A tryptophan in a loop, followed closely by a helix, was the landmark of the site on Sex-regulated protein janus-A (from Endopterygota) that an antibody Fv was designed against. All structures and binding effects described here were computed rather than measured.

Target: MLKAAAAALYRKNSNFLQGLRLLHKMSDQDLAKIPLVDIDEEGIFKYILIRVTGKETADGTEPSKLVVRGYADCEWHADIYERTQGTIKGTGLDTECLGGGRIEHNPEKKYLKVYGHSTGYGKADHAESKRVLLTKYKNYEIETSDEGY

Starting Fv: VH: DVQLQESGPSLVKPSQTLSLTCSVTGDSEPDDAWSWIRKFPGNRLEYMGYVDYEGETYYNPSLKSRISITRDTSKNQYYLDLNSVTTEDTATYYCANGSFSYWGQGTLVTVSA VL: DIVLTQSPATLSVTPGNSVSLSCRASQSVNVSLHWYQQKSHESPRLLIKFASLLESGIPSRFSGSGSGTDFTLSINSVETEDFGMYFCQQRYNKLKTFGGGTKLEIK

Here is the predicted structure of the unmutated complex.
């Protein structure tokens, strides 16, 4: 009585799962457009580490990546976060500030230093920030410090 | 969202201290700052200064001898004191956050004998 | 002090037409130039941040461009709700300064 109906339901569920995979692919492409690193080309400035998260997949996970943002024109860590949220608004992606600190960027020496903390957002995991920075600054010496301000 | 509301007297006599309060409600971002801005008759805007999340202040040099910006973080309130006012201090006074994405409604303060 | 000079002082436009408003800084402010609208009896409203980033809730007919000393706010197909004052502001220095404003009015 139900074997043919069950097979039809199974086939329809298979097409539904393919549609979900296509939706996940589109969400992953929105996330892929977000640059991993956007920092000023030189100087000492505040920075934040941000998790950017896409829509939940069918397996119950949310795709995400860590991004680094820092700008001399942002006097406060909250300015950096608001500016970053403005650049990704309308994508459907979520953000979470994972902490902050400061970056010293010396392009002549191919050197970056990542240190300090944000009073309100907390100290970023500077080792993670270094890993992200290396995706753009591959031949740089990148120092991290859990000390300093 | 974040809402800001200025409060204080609408009339102050010359030589007195103008005192205003900015009350902040909602989920403000940590590591923000709170600014005071005034608009004179004739549509001229003047930045007055800020107090930030660490309690550090900055004051417009033209006001530095007369201005004080303070805070009570337990009340989420931010205060402007402007000493020795003259009729030239008649303006609409606004508070705003550090990125100026949120502003209070403004309060007109008239300095008159 | 960084002086911001806005031009024109008044701009008359028929709804549906497009306009551009100018802001010139006395020295470079990189991209730390921001645009505000203020209608009568209202608070300033942030439109554009960092020269070209549209603030949340602002219609896409608003756009900004420029860097350094020369900046432009553009409004495509002006609507009746757009009339009012427009100010530029620099935040490059701790002493934020504003332009003198451009009044956008119906022609």
């Amino acid at each position: 009585m139900l074997k043919a109906a069950a097979a039809a339901l199974y086939r329809k569920n298979s097409n539904f799962l393919q549609g979900l995979r296509l939706l996940h692919k589109m969400s992953d492409q929105d996330l892929a457009k977000i640059p991993l690193v956007d920092i000023d080309e030189e100087g000492i400035f505040k920075y934040i580490l941000i998790r950017v998260t896409g829509k939940e997949t069918a397996d119950g996970t949310e795709p995400s990546k860590l991004v680094v943002r820092g700008y001399a024109d942002c006097e406060w860590h909250a300015d950096i976060y608001e500016r970053t949220q403005g650049t990704i608004k309308g994508t459907g992606l979520d953000t979470e500030c994972l902490g902050g600190g400061r970056i010293e960027h010396n392009p002549e020496k191919k050197y970056l230093k990542v240190y300090g903390h944000s009073t309100g957002y907390g100290k970023a995991d500077h080792a993670e920030s270094k890993r992200v920075l290396l995706t753009k600054y591959k031949n740089y010496e990148i120092e991290t410090s859990d000390e300093g301000y | 969202d974040v809402q800001l509301q200025e409060s204080g007297p609408s009339l102050v006599k010359p030589s007195q201290t103008l005192s205003l309060t900015c009350s902040v409600t909602g989920d403000s971002e940590p590591d923000d700052a709170w600014s005071w801005i005034r608009k004179f008759p004739g549509n001229r805007l003047e930045y007055m200064g800020y107090v930030d999340y660490e309690g550090e202040t900055y004051y417009n040099p033209s006001l530095k001898s007369r201005i004080s910006i303070t805070r009570d973080t337990s009340k989420n309130q931010y205060y402007l004191d402007l000493n020795s006012v003259t009729t030239e201090d008649t303006a609409t006074y606004y508070c705003a956050n550090g990125s100026f994405s949120y502003w209070g409604q403004g309060t007109l303060v008239t300095v008159s004998a | 002090d960084i002086v911001l000079t806005q031009s024109p002082a008044t701009l008359s436009v028929t709804p549906g037409n497009s306009v551009s408003l100018s802001c010139r800084a006395s020295q470079s402010v990189n991209v730390s130039l921001h645009w505000y609208q203020q209608k009568s009896h209202e608070s300033p409203r942030l439109l554009i941040k960092f020269a070209s980033l549209l603030e949340s809730g602002i219609p896409s007919r608003f756009s900004g461009s420029g860097s350094g000393t020369d900046f432009t706010l553009s409004i495509n197909s002006v609507e009746t709700e757009d009339f009012g004052m427009y100010f530029c502001q620099q935040r490059y220095n701790k002493l934020k300064t504003f332009g003198g404003g451009t009044k956008l009015e119906i022609k």

Binder residues carry H: or L: for the heavy or light chain, target residues carry no prefix, and numbering is sequential along each chain. Each round was compared with the template, the best design up to that point.

Round 1 tried H:D32→R + H:S101→V. The aspartate lay against A78, near the like charge of D79, and the serine hydrogen-bonded to E82. The pair was predicted to destabilize the complex severely, leaving no reliable binding geometry. Valine cannot replace the serine's hydrogen bond, which may have outweighed any relief of repulsion.

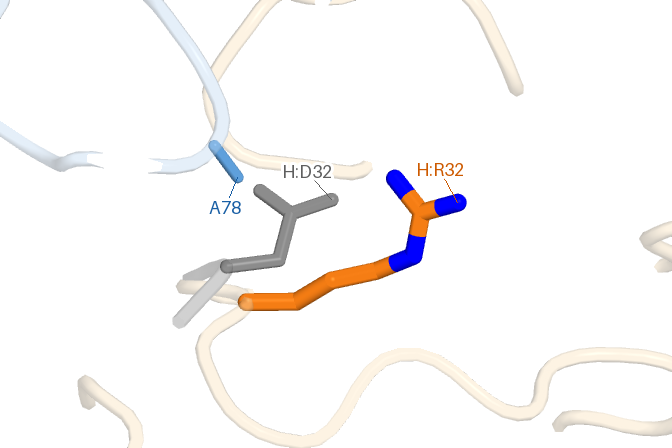
H:D32→R near A78, overlaid on the template's pose, with the old side chain gray, the new one orange and target residues blue. Throughout, dashed lines are the polar contacts of just the one model drawn; only those that persist from model to model count as bonds in the text.

In round 2, H:E29→R + L:L53→I replaced a glutamate that met Y81 and hydrogen-bonded to Y121, and a leucine resting on T87. Predicted to stabilize the complex, this became the template. H:R29 formed a salt bridge with E82, and L:I53 settled against R83 and G86 in the helix, although H:P30 and H:D31 gave up contacts. Charge complementarity and a closer nonpolar fit could each have helped.

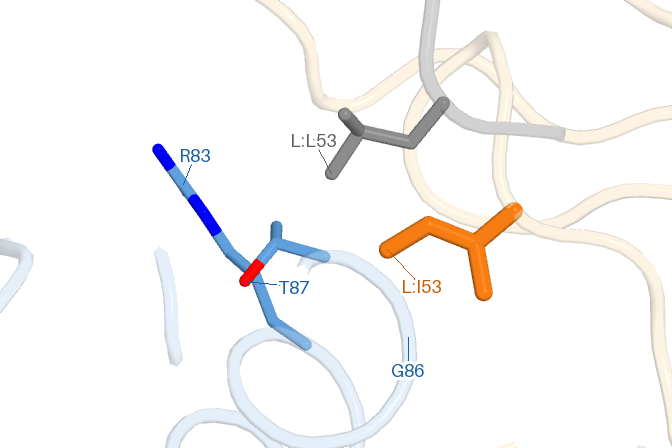
L:L53→I beside R83, G86 and T87.

Round 3 made L:S32→H + L:S56→N, at serines that only grazed D73 and K89, respectively. Strong destabilization was predicted, and the Fv could not be placed with confidence. Such light contacts do not explain the loss, though histidine may have needed more room.

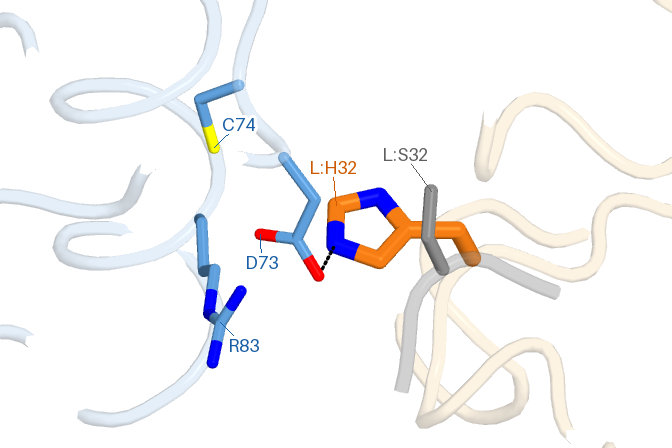
L:S32→H with D73, C74 and R83.

Round 4 combined H:D52→S, at a residue brushing W76, with L:F50→Y, at a ring lying against C74 and R83. The complex was predicted to be less stable. The pose shifted: H:S52 met W76, L:Y50 moved to D73, and the salt bridge from L:K49 to E82 broke, while H:P30 and H:D31 regained some contacts. The added hydroxyl may have drawn the ring from its seat.

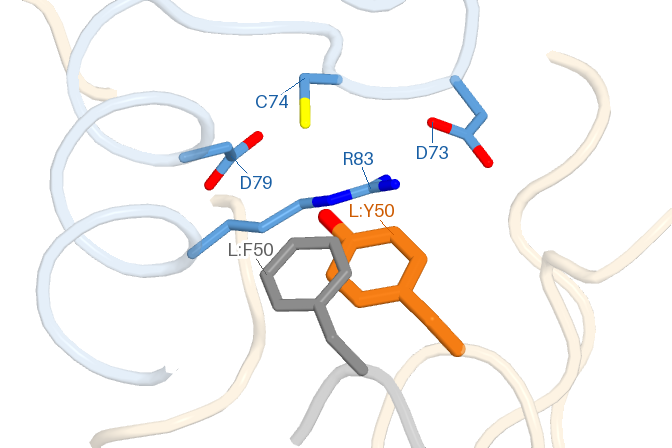
L:F50→Y among D73, C74, D79 and R83.

L:I53→Q + L:Y92→N followed in round 5, replacing the isoleucine against R83 and G86 and a tyrosine against D73. These were predicted to destabilize the complex greatly, and no dependable pose emerged. Polar amides probably made poor substitutes for the nonpolar surfaces removed.

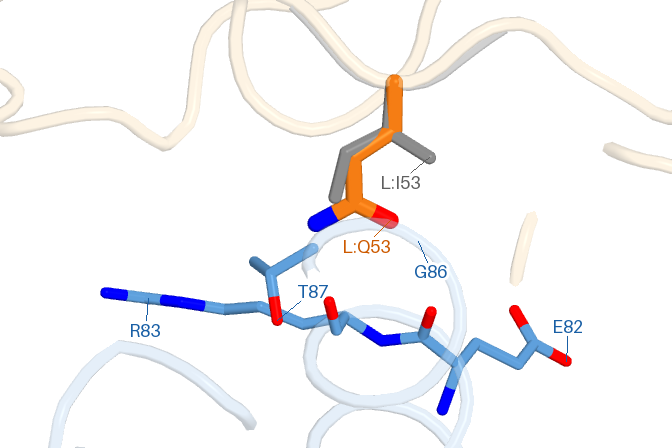
L:I53→Q near E82, R83, G86 and T87, overlaid on the template's pose.

Round 6 introduced L:V31→Q + L:F50→D where the valine skimmed R83 and the phenylalanine covered C74 and R83. Predicted stability fell sharply, with no credible placement. Aspartate removed the ring and brought negative charge toward D79, a plausible double penalty.

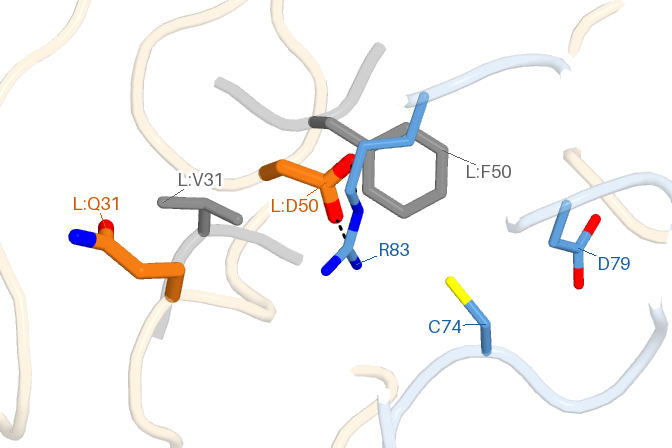
L:F50→D + L:V31→Q with C74, D79 and R83.

In round 7, H:D31→Y + L:V31→D altered an aspartate against G120 and the same valine beside R83. The prediction was a large destabilization without a trustworthy pose. Tyrosine may have been too bulky, or the new carboxylate unwelcome so near the target's acidic residues.

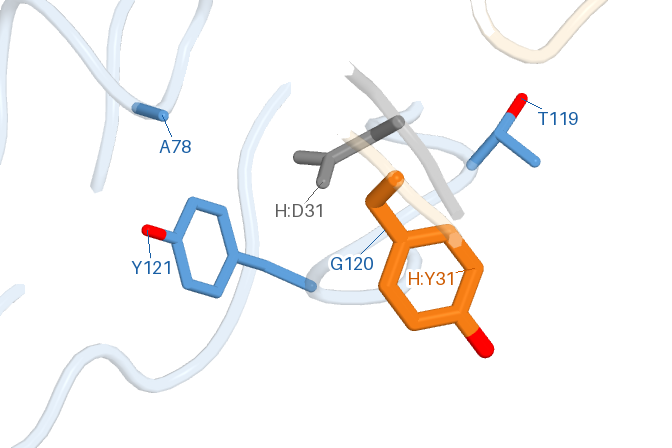
H:D31→Y with A78, T119, G120 and Y121.

Round 8 tested L:F50→M + L:Y92→W, exchanging the rings against C74 and R83 and against D73. This pair was predicted to destabilize the complex heavily, leaving its geometry uncertain. Both replacements were hydrophobic, which suggests that shape mattered at one position or both.

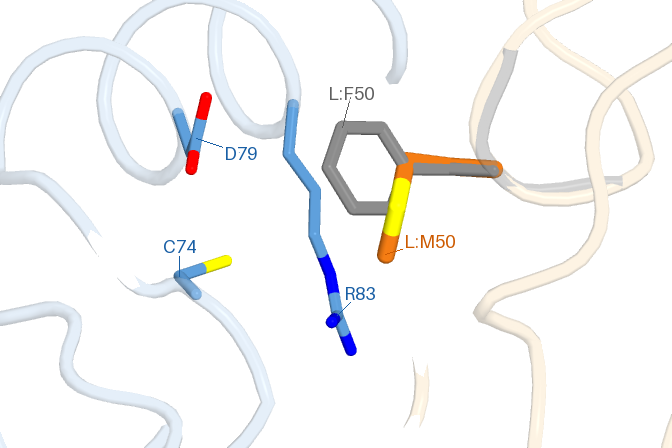
L:F50→M near C74, D79 and R83, overlaid on the template's pose.

Round 9 brought L:N30→R + L:V31→I to residues only lightly touching D73 and R83, respectively. The substitutions were predicted to stabilize the complex and were carried forward. L:R30 reached D40 in a salt bridge, despite the nearby positive charge of R83, and L:I31 leaned more fully on R83. H:R29 also gained a salt bridge with D79. Arginine's reach and isoleucine's extra carbon probably engaged surface that the shorter side chains had missed.

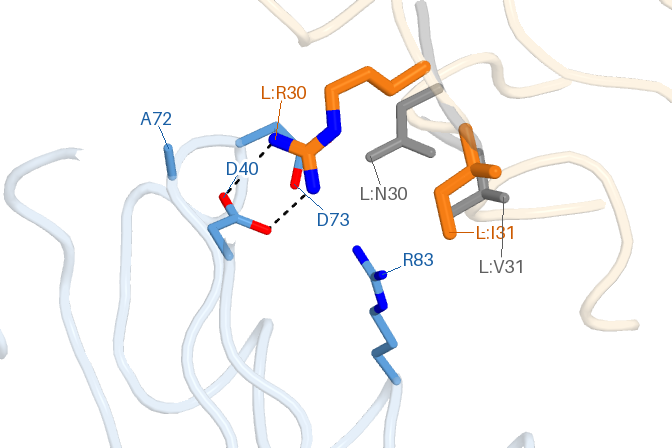
L:N30→R + L:V31→I with D40, A72, D73 and R83.

In round 10, H:S99→L + L:R30→Y replaced a serine at the fringe of D79 and E82 and the arginine paired with D40. A steep loss of stability was predicted, with no convincing pose. Tyrosine could not keep the ion pair, and leucine probably suited its carboxylate neighbors poorly.

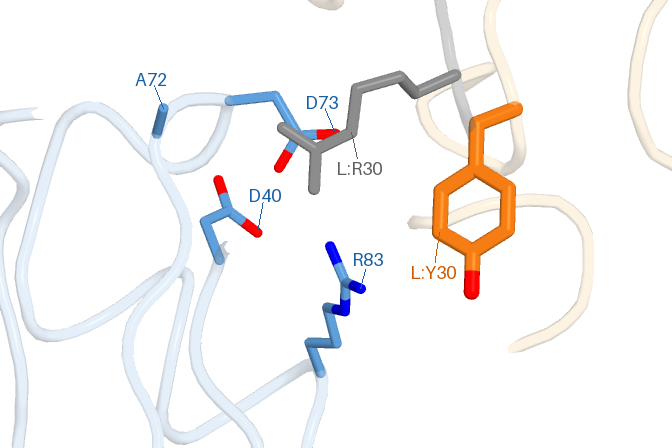
L:R30→Y with D40, A72, D73 and R83.

Round 11 applied H:A33→G + H:Y50→R to residues that both rested on W76. Together they were predicted to stabilize the complex, giving a new template. H:R50 kept the W76 contact and added a salt bridge to E75, while H:G33 only grazed the tryptophan. The backbone of H:G98 gained a hydrogen bond to W76, and L:S32 one to D73, although H:Y53 left W76 and H:D31 lost its bond to G120. Arginine's flat, charged end suits an aromatic ring beside an acid, and glycine may have made room.

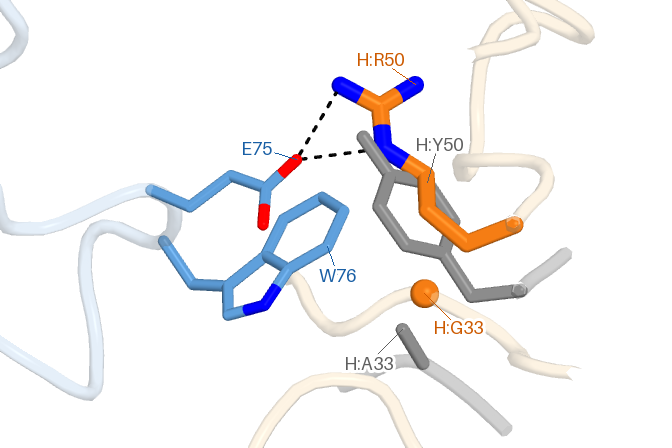
H:Y50→R + H:A33→G beside E75 and W76.

Round 12 paired H:D31→P, at an aspartate now just brushing W76, with H:G98→N, at the glycine hydrogen-bonded to it. The variant was predicted to be far less stable. H:P31 scarcely met G120, and H:N98 lay against W76 without the backbone bond, suggesting that a side chain there obstructed the close approach.

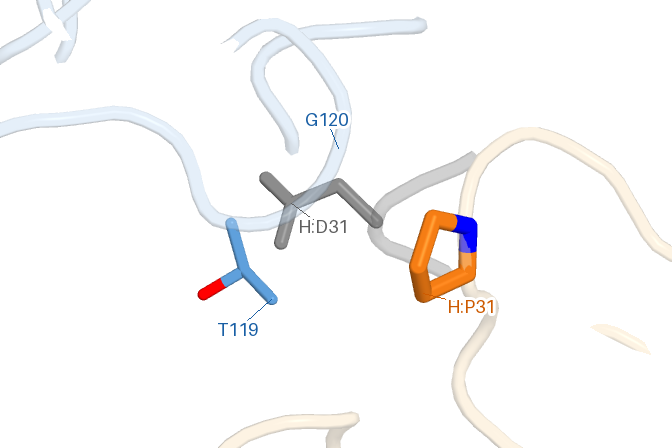
H:D31→P near T119 and G120, with the old binder overlaid on the new pose.

In round 13, H:Y53→L + L:F50→I replaced the tyrosine against T119 and the phenylalanine now spanning C74, D79 and R83. Marked destabilization of the complex was predicted. H:L53 still met T119, but L:I50 kept only R83; L:I53 lost R83, and L:R91 its salt bridge with D79. A branched side chain apparently could not cover the ring's footprint.

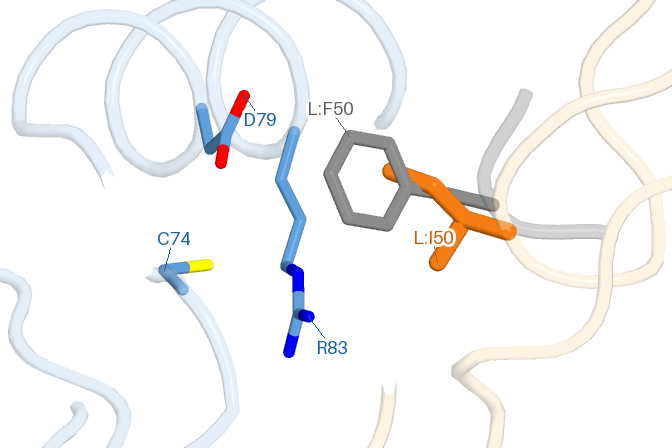
L:F50→I with C74, D79 and R83.

Round 14 made H:R50→F + L:I31→V, removing the arginine that joined E75 and W76 and the isoleucine against R83. This was predicted to destabilize the complex substantially. H:F50 hardly reached E75, L:V31 only skimmed D73 and R83, and L:S32 and L:Y92 lost their hold on D73. The missing salt bridge and the thinner contact with R83 were both likely costs.

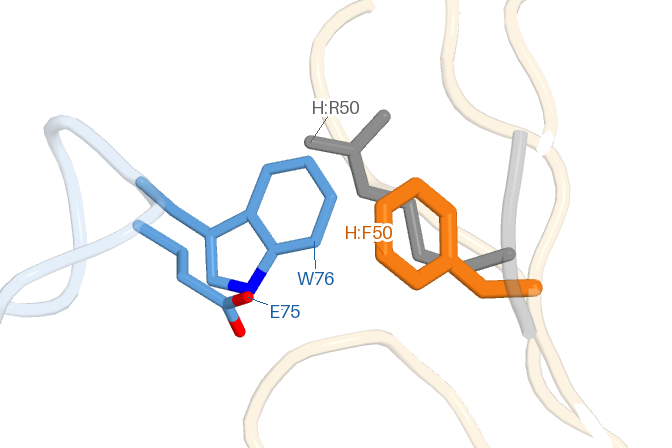
H:R50→F beside E75 and W76.

H:S99→K + L:I31→K, in round 15, changed a serine lightly touching W76 and D79 and the isoleucine against R83. The modelled complex was greatly destabilized and had no well-defined pose. L:K31 may have been repelled by R83, and H:K99, like leucine earlier, may have been too large.

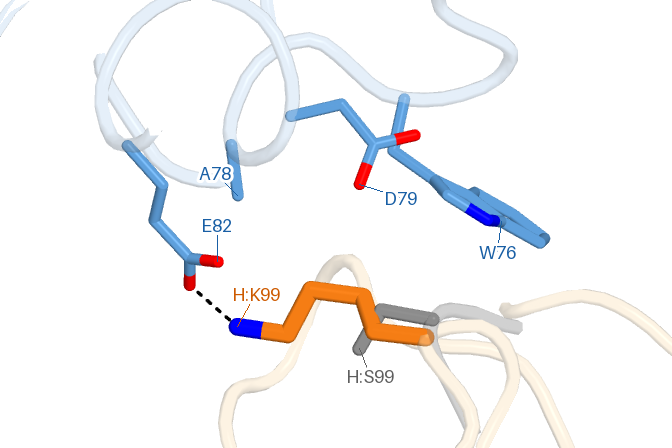
H:S99→K with W76, A78, D79 and E82.

Round 16 tried H:D31→T + H:R50→K, at the aspartate grazing W76 and the arginine engaging E75 and W76. The pair was predicted to destabilize the complex severely, and no reliable placement was found. Lysine kept the charge but lacked arginine's flat guanidinium group, though the threonine could equally have been responsible.

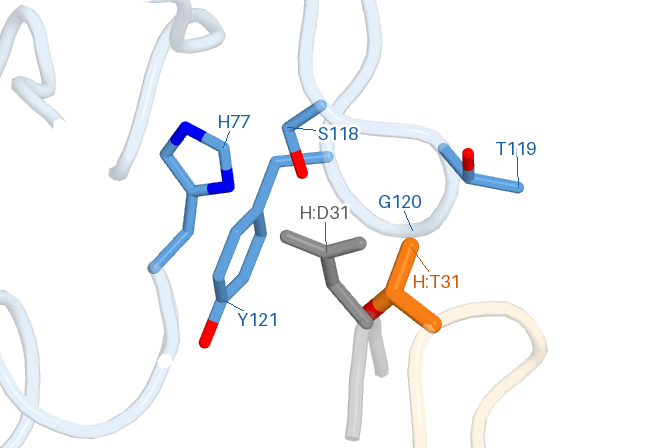
H:D31→T near H77, S118, T119, G120 and Y121, overlaid on the template's pose.

The best design overall was the template from round 11, carrying H:E29→R + H:A33→G + H:Y50→R + L:N30→R + L:V31→I + L:L53→I. Its interface was modelled with confidence, and it was predicted to form a far more stable complex than the starting Fv.

Final Fv: VH: DVQLQESGPSLVKPSQTLSLTCSVTGDSRPDDGWSWIRKFPGNRLEYMGRVDYEGETYYNPSLKSRISITRDTSKNQYYLDLNSVTTEDTATYYCANGSFSYWGQGTLVTVSA VL: DIVLTQSPATLSVTPGNSVSLSCRASQSVRISLHWYQQKSHESPRLLIKFASILESGIPSRFSGSGSGTDFTLSINSVETEDFGMYFCQQRYNKLKTFGGGTKLEIK

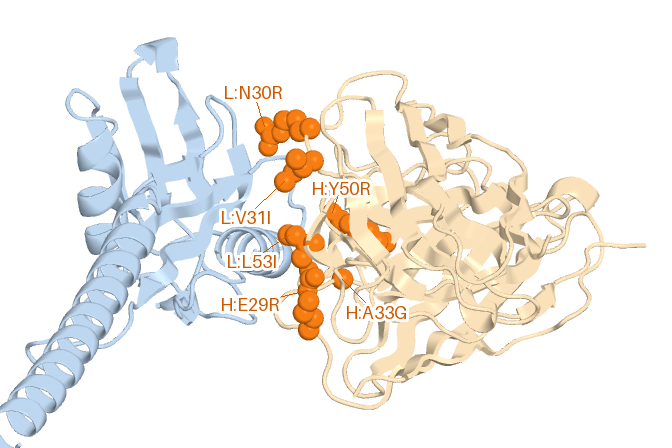
The final complex, with the target pale blue, the binder pale orange and side chains that differ from the start as orange spheres.

The predictions favored a binder that met the target's acids with positive charge: H:R50 and L:K96 at E75, L:R30 at D40 and D73, L:R91 at D79, and L:K49 at E82. W76 was best served by arginine at H:50, contact from H:D52, and glycine at H:98 for a backbone hydrogen bond. Around R83, the preference was for shaped nonpolar side chains, namely phenylalanine at L:50 and isoleucine at L:31 and L:53, while D73 was held by the small L:S32 and the ring of L:Y92. The predictions argued against polar or charged replacements around R83, any tested exchange of L:F50, and bulk at L:32, H:98 or H:99. Because substitutions always came in pairs, each preference for a single position remained an inference.